The starting design is a 90-residue minibinder against Campylobacter DmsD, the dimethyl sulfoxide reductase chaperone.

Target: MNREDIKIYMLCRYYIYKAFYIVFSAPLSVKSAKELLDEKIKQSFLISERIYNMSELYKFLSKLLSQVSDEFLSRLSSEYTAMLIGPQRLPAPPWESVYESEEKILFGNSTLIVRNKYAKYGLLPTKHPHEADDHIAFELNFMLYLAGIINQDERSYKDAINDSLEFLDEHLLTWVGKFSSDLEYQNGLYIKKVSYFLTTFLKYDKKFLELAKDGR

Starting design: KKSVKDLVDELKDLNDDGFDDIGDLIDVFRDLSDSILDIDDFEILEEIFEALQDIMDKFGFDTGGFKIITKKELKDMLDDFAKALEEKNK

This is the structural model for those sequences.
Amino acid sequence: MNREDIKIYMLCRYYIYKAFYIVFSAPLSVKSAKELLDEKIKQSFLISERIYNMSELYKFLSKLLSQVSDEFLSRLSSEYTAMLIGPQRLPAPPWESVYESEEKILFGNSTLIVRNKYAKYGLLPTKHPHEADDHIAFELNFMLYLAGIINQDERSYKDAINDSLEFLDEHLLTWVGKFSSDLEYQNGLYIKKVSYFLTTFLKYDKKFLELAKDGR
Amino acid sequence: KKSVKDLVDELKDLNDDGFDDIGDLIDVFRDLSDSILDIDDFEILEEIFEALQDIMDKFGFDTGGFKIITKKELKDMLDDFAKALEEKNK
């Protein structure tokens, strides 16, 4: 890949992480659905198709959200609750620590490790409700923050790329594939499909960050 | 002239025991906001953020969901909540 393609990708990846963060951080609302349809997110997915073919996800999301009604949003919210919140047993609990041992427990070693990585950047996870710091939404939010640093702060550029690669290797890529594979919901509308594209995107992001690191 | 430790202890006491005058709570939040950017101790910042969220929840305010925030965003939350409490206290 040439240097210009890497620069275009680095701008686009911020908005791609933002889209995944919006999906996994809360049930969809009218406001967050509009955020997903924002022109910068749309263009980031369309431009990135030439690099790693993410436009299928955006076409899916755009179609899903084009006819949003209060009743339909309630159905999307119900899927999110059933798959990611509870109170029923979750098919794929959205915390890294569940996947790091056969005991499948919260507050494992990864919870403390990610907290320290957030702390390196002075980042404070929300505590209400009290959730483990290795929740998928917190981990995606951290990648989104680092993507912003990479695009806006030349002094932190190299360190933020290195920390992004480390976080992908040590955290997100160790468990998101299994998380996506385990997601099951009869008549599911979106979460399983989005989780599949997240897994694919994280693999490509690692490859492109390695190119960005070497090309500087 | 209160130390950051004294402000945090006061905030926790107000959170745990309640308060008779909302103005006391507003004053603590504004004093913490004035100091927040000078605080380097991450555990202290976490304690402030946790207490703020507990109190916001008690008042029925949205606590932000799954988000990681910067020290500047914490300052903004302290300021915004103090302003909202002042408007409600009118």
């Amino acid at each position: 890949m040439n240097r210009e393609d890497i620069k275009i990708y680095m701008l686009c990846r911020y908005y791609i992480y933002k889209a995944f963060y919006i999906v996994f951080s809360a049930p969809l609302s009218v406001k967050s659905a509009k955020e997903l349809l924002d022109e910068k997110i749309k263009q980031s997915f369309l431009i990135s198709e030439r690099i790693y073919n993410m436009s299928e996800l955006y076409k899916f999301l755009s179609k899903l959200l084009s006819q949003v009604s209060d009743e339909f949003l309630s159905r999307l919210s119900s899927e999110y609750t059933a798959m990611l919140i509870g109170p029923q047993r979750l098919p794929a609990p959205p915390w890294e620590s569940v996947y790091e041992s056969e005991e499948k427990i919260l507050f494992g070693n990864s919870t403390l490790i990610v907290r320290n990585k957030y702390a390196k950047y002075g980042l404070l996870p929300t505590k209400h409700p009290h959730e483990a710091d290795d929740h998928i939404a917190f981990e995606l939010n951290f990648m989104l923050y680092l993507a912003g640093i990479i695009n806006q702060d030349e002094r932190s550029y190299k360190d933020a790329i290195n920390d992004s690669l480390e976080f992908l290797d040590e955290h997100l890529l160790t468990w998101v594939g299994k998380f996506s594979s385990d997601l099951e919901y009869q008549n599911g509308l979106y979460i399983k499909k989005v989780s599949y594209f997240l897994t694919t995107f994280l693999k490509y992001d690692k490859k492109f960050l390695e190119l960005a690191k070497d090309g500087r | 002239k209160k130390s950051v430790k004294d402000l945090v202890d006061e905030l926790k006491d107000l959170n745990d025991d309640g308060f008779d005058d909302i103005g006391d709570l507003i004053d603590v939040f504004r004093d913490l906001s004035d100091s927040i950017l000078d605080i380097d101790d991450f555990e202290i910042l976490e304690e402030i953020f946790e207490a703020l969220q507990d109190i916001m929840d008690k008042f029925g305010f949205d606590t932000g969901g799954f988000k990681i925030i910067t020290k500047k965003e914490l300052k903004d939350m302290l300021d915004d909540f103090a302003k909202a409490l002042e408007e409600k206290n009118k």

The binder's third helix lies along a target loop running from G122 to E131. A binder loop follows, hydrogen-bonding backbone to backbone with target L124 and T126. It sets binder F66 against target E131, H135 and F138, and binder I68 in a largely hydrophobic pocket of target Y118, L123, P125, F138, N141 and F142. All structures and outcomes here are computed and would need experimental confirmation. Each step mutates the incumbent, the best design so far, and is compared with it.

Problem: Might F42V/D57N make this design a weaker binder?

Solution: Yes, it is predicted to be weaker. In the third helix, binder F42 spans target A119, G122, L123 and L124, whereas valine reaches only A119. Binder N57 also loses the aspartate's contact with target H128. Either loss could matter, and the starting design stays.

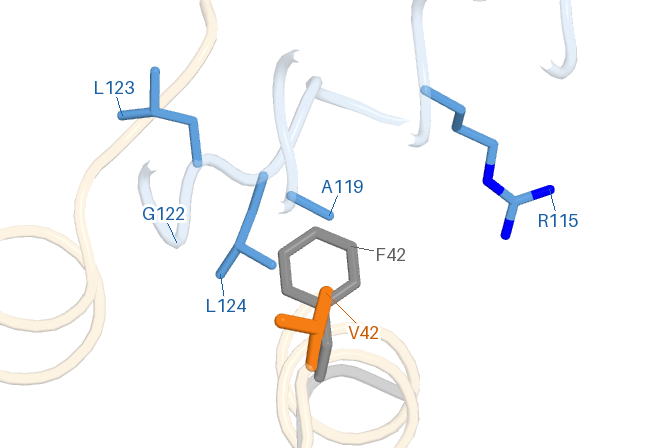
F42V beside target A119, G122, L123 and L124, with the old side chain gray, the new one orange and target residues blue. Each close-up shows one of several predicted models, with close polar atoms joined by dashes; only those that persist from model to model count as bonds in the text.

Problem: True or false: L45I/E50A binds less tightly than the incumbent?

Solution: False; predicted binding is roughly equal. Isoleucine rests on target L124 as leucine does, while alanine gives up the glutamate's contact with target K127. That helix contact appears dispensable, but neither mutation is kept.

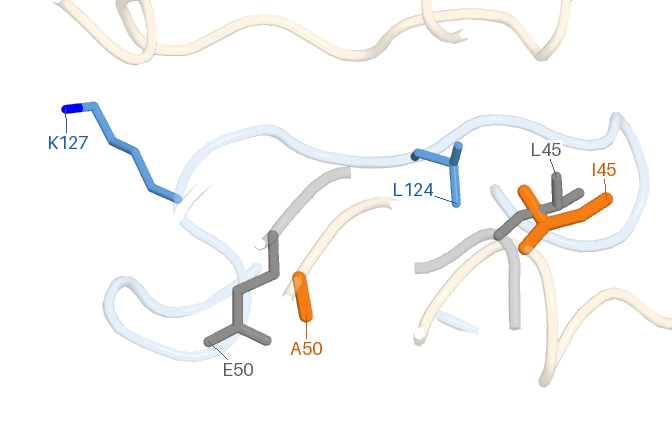
L45I/E50A with target L124 and K127.

Problem: Which label fits F49Y/I68P: beneficial, detrimental or neutral?

Solution: Strongly detrimental in the prediction. The variant cannot be placed reliably, so its contacts are unknown. In the incumbent, binder F49 covers target L124, P125 and T126, and binder I68 fills the pocket while its backbone bonds to target N141. Proline restricts the backbone and lacks an amide hydrogen, making it the likelier culprit, though this step cannot separate the two.

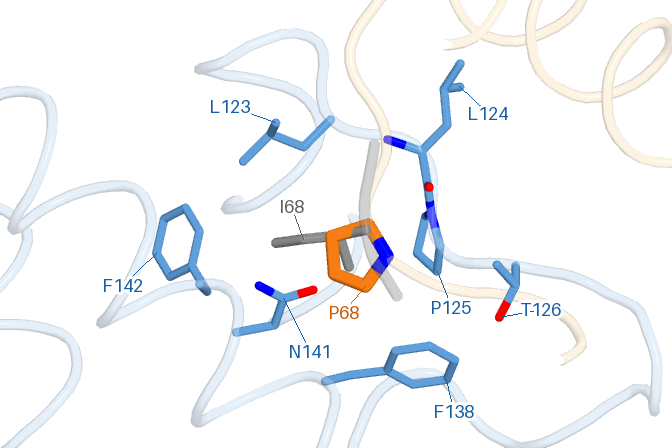
I68P, laid onto the earlier design's pose, near target L123, P125, F138, N141 and F142.

Problem: Does G65F leave binding intact?

Solution: No, it impairs modelled binding. In the binder loop, glycine's backbone hydrogen bond to target T126 gives way to a ring contact with target A26. Glycine may allow a backbone shape that the bulkier residue cannot easily adopt.

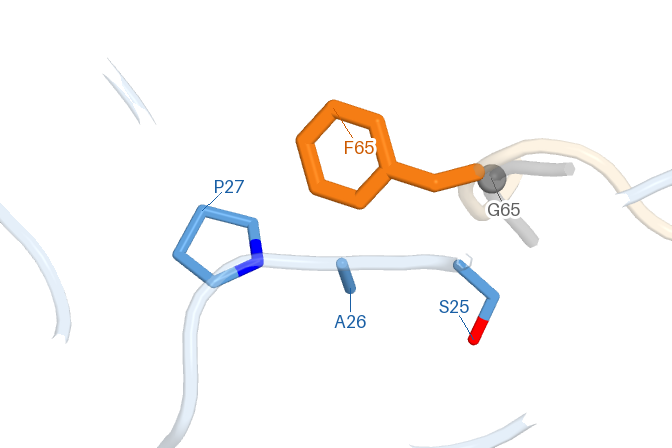
G65F with target S25, A26 and P27.

Problem: Could you tell me whether F42E/K71L weakens binding?

Solution: Yes, weaker binding is expected. Binder E42 retains only target A119, and binder L45 loses target L124. Position 71, in the binder's fourth helix, just grazes target G122 either way. As with valine, losing the ring from a nonpolar patch is a plausible cause.

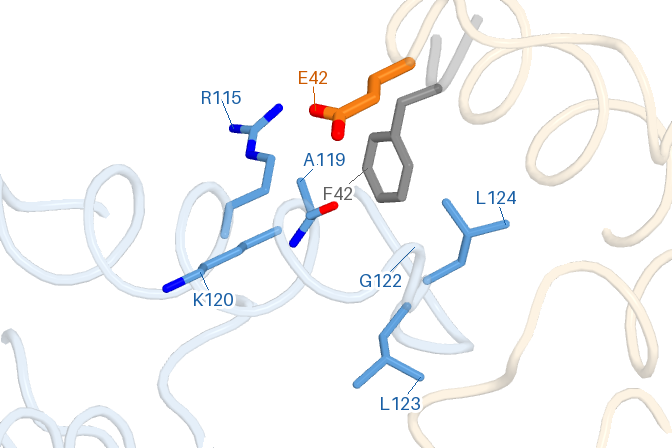
F42E with target R115, A119, G122, L123 and L124.

Problem: True or false: F66K/K67R loosens the binder's hold?

Solution: False; it is predicted to bind more tightly and becomes the incumbent. Binder K66 keeps the phenylalanine's partners, adding target P129 and a hydrogen bond to the backbone of target S25. Lysine's long stem can pack while its charged tip may suit the neighborhood of target E131. Binder R67 preserves the backbone bonds to target T126. The visible gains are at position 66, but neither mutation is tested alone.

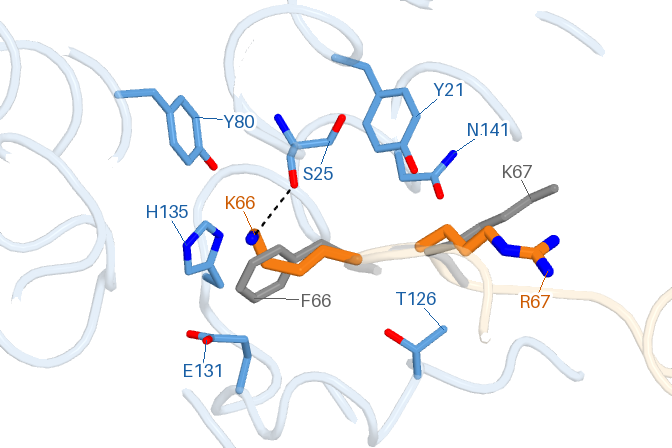
F66K/K67R with target Y21, S25, T126, E131 and H135.

Problem: Is L74A beneficial, detrimental or neutral?

Solution: Detrimental, as computed. Binder L74, in the fourth helix, only brushes target L124, and alanine makes no lasting contact. Elsewhere, binder Q53 lets go of target H128 while the binder loop gains bonds to target K127. The contacts give no clear explanation; leucine may support the binder's own fold.

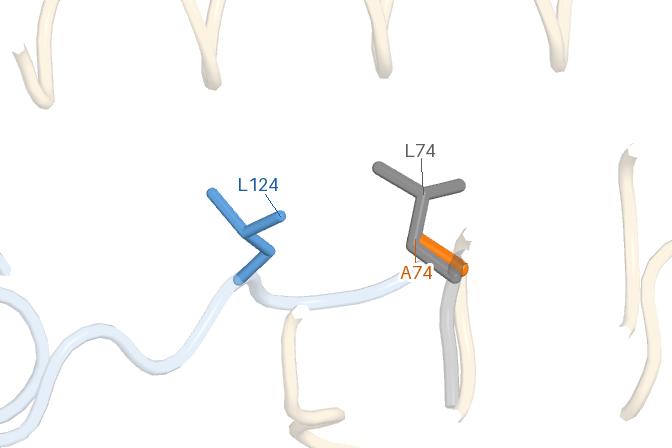
L74A beside target L124.

Problem: Does binding come through F42K/I68H intact?

Solution: No, predicted binding suffers badly, and no dependable bound arrangement emerges. Lysine puts a positive charge where binder F42 meets target R115 and the nonpolar patch beside it. Histidine brings a polar ring to the position that fills the pocket. Both are plausible mismatches.

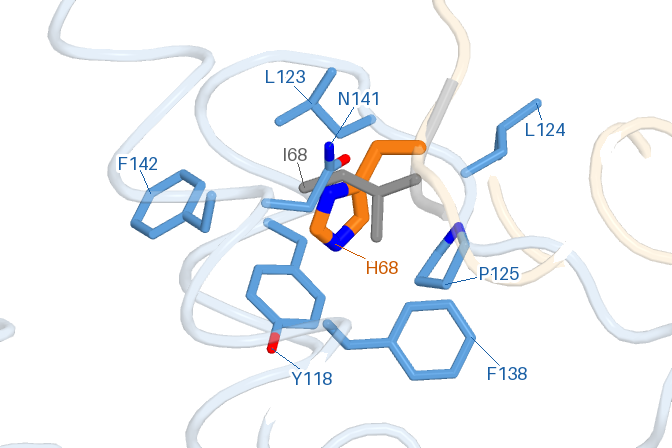
I68H with target Y118, L123, P125, F138 and F142.

Problem: Would E46D/Q53D make a weaker binder?

Solution: Yes, by prediction it would. Binder D46 keeps the salt bridge to target R115 and adds a contact with target H128. Binder D53 forms a salt bridge to target K127 but gives up glutamine's hydrogen bonds to the backbone of target K127 and H128. Aspartate is shorter and cannot donate such bonds, which may explain the decline, though binder F49 also loses packing.

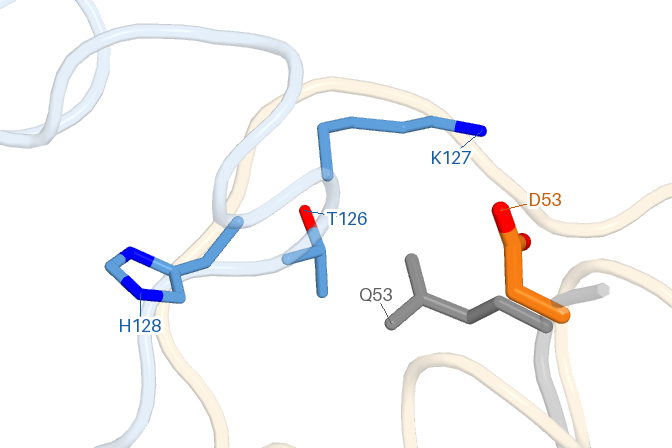
Q53D with target T126, K127 and H128.

Problem: True or false: K66D binds less tightly than the incumbent?

Solution: True, and the computed loss is large. Aspartate gains a hydrogen bond to target H130 but loses target S25, P129, E131, H135 and A137. This single mutation shows that the loop position matters: a short acid probably lacks the reach and may be repelled by target E131.

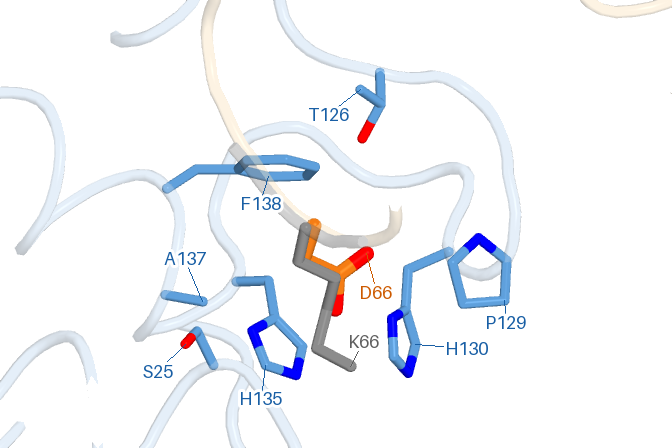
K66D with target S25, P129, H130, H135 and F138.

Problem: How should I68L be labelled: beneficial, detrimental or neutral?

Solution: Beneficial in the prediction, so it joins F66K/K67R in the incumbent. Leucine occupies the same pocket, keeping the backbone bond to target N141, though it no longer touches target L124. Binder G64 gains a backbone bond to target K127, while binder E46 loses its salt bridge. The contacts do not settle the cause; leucine's different branching may fit better.

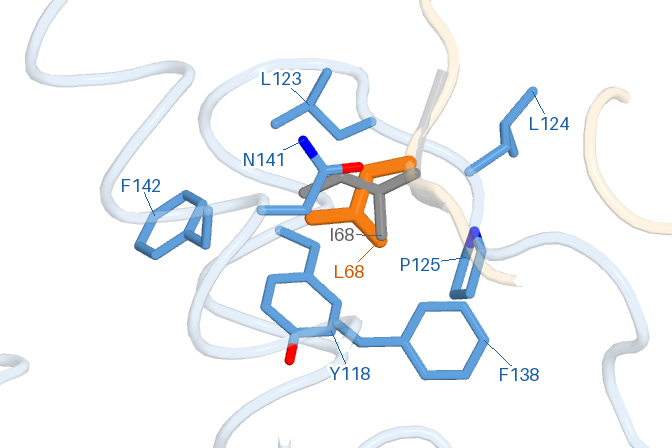
I68L with target Y118, L123, P125, F138, N141 and F142.

Problem: Does G64F/L68A leave binding intact?

Solution: No, modelled binding is severely impaired. Alanine keeps target L123, P125 and the bond to N141, but cannot reach the target's aromatic Y118, F138 and F142. Binder F64 merely skims the surface and loses glycine's backbone bond to target K127. An underfilled pocket and a disturbed loop may both contribute.

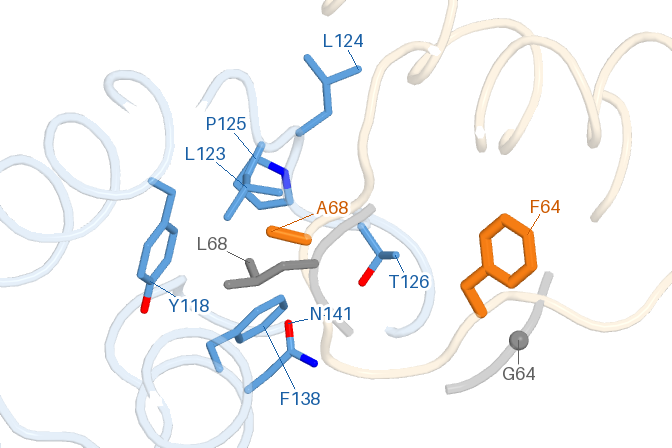
G64F/L68A with target Y118, L123, P125, T126 and F138.

Problem: Might L45V/F49Y weaken the binder?

Solution: It is predicted to be about equivalent, so the incumbent stays. Valine hardly reaches target L124, while tyrosine keeps the ring's contacts with target L124 and T126 and bonds to the backbone of target K127. These effects may offset each other. Tyrosine's acceptance here also points toward proline as the trouble in F49Y/I68P.

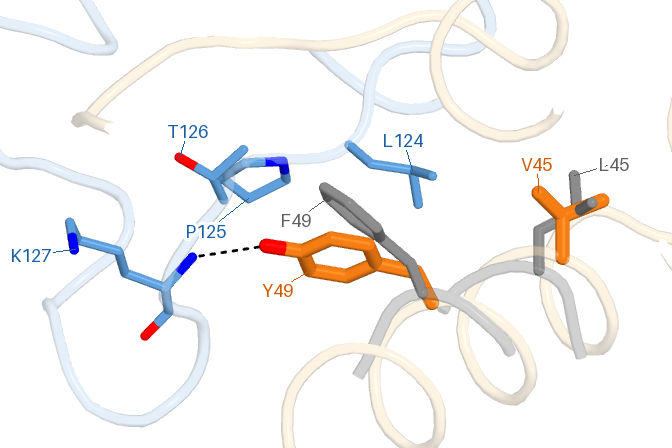
L45V/F49Y with target L124, P125, T126 and K127.

Problem: True or false: E46D/F49M holds the target less tightly than the incumbent does?

Solution: False; tighter binding is predicted, and both mutations are carried forward. Binder D46 trades glutamate's contact with target L124 for one with target H128 and restores the salt bridge to target R115. Flexible methionine covers target L124 and T126 as the ring does, although binder F42 loses target L123 and L124. The restored charge pair may help, but the credit belongs to the mutations together.

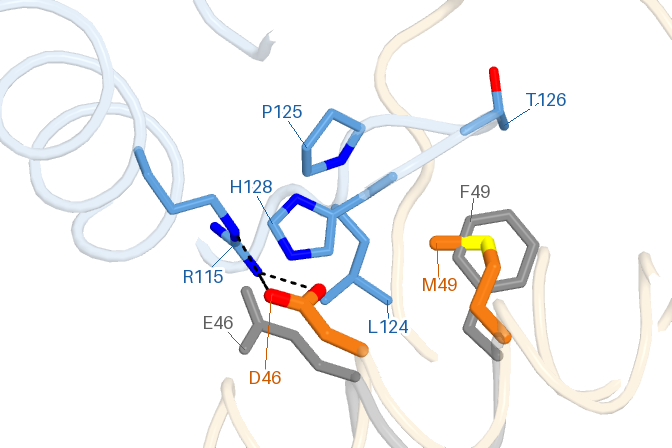
E46D/F49M with target R115, L124, T126 and H128.

Problem: Is E43D/I69M beneficial, detrimental or neutral?

Solution: Detrimental, as modelled, so it is set aside. Binder D43 gains a salt bridge to target R115 where glutamate has no stable partner. Binder M69 keeps isoleucine's backbone bond to target L124 and its contact with target T126. These contacts do not explain the decline.

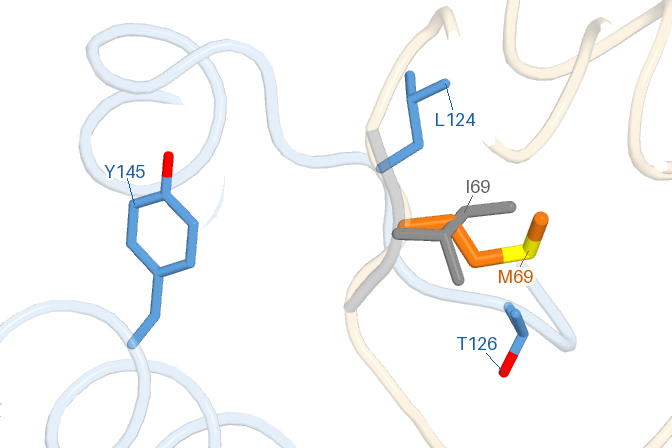
I69M with target L124, T126 and Y145.

The best design overall carries E46D/F49M/F66K/K67R/I68L. It is predicted to bind far better than the start, with a confidently modelled interface.

Final design: KKSVKDLVDELKDLNDDGFDDIGDLIDVFRDLSDSILDIDDFEILDEIMEALQDIMDKFGFDTGGKRLITKKELKDMLDDFAKALEEKNK

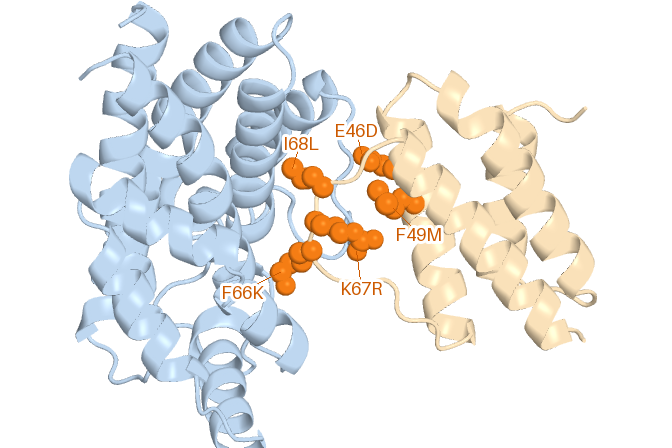
The whole final complex, with the target pale blue, the binder pale orange and side chains that differ from the start as orange spheres.

The predictions favor a binder loop whose backbone pairs with target L124 and T126, anchored by two side chains. Binder position 68 needs a substantial aliphatic residue for the pocket, with leucine ahead of isoleucine; variants carrying proline, histidine or alanine all fare far worse, though each includes a second mutation. Binder position 66 favors a long side chain near target S25 and E131, with lysine, introduced alongside R67, doing best and aspartate doing badly. Glycine is the safer choice at binder positions 64 and 65.

Along the binder's third helix, the predictions favor keeping F42 over a small or charged replacement, keeping Q53 to donate a hydrogen bond to the target backbone, and combining D46, facing target R115, with M49 over target L124 and T126. These preferences all rest on paired mutations. Binder positions 45 and 50 appear more forgiving, while binder L74 is best left untrimmed, however modest its contact looks.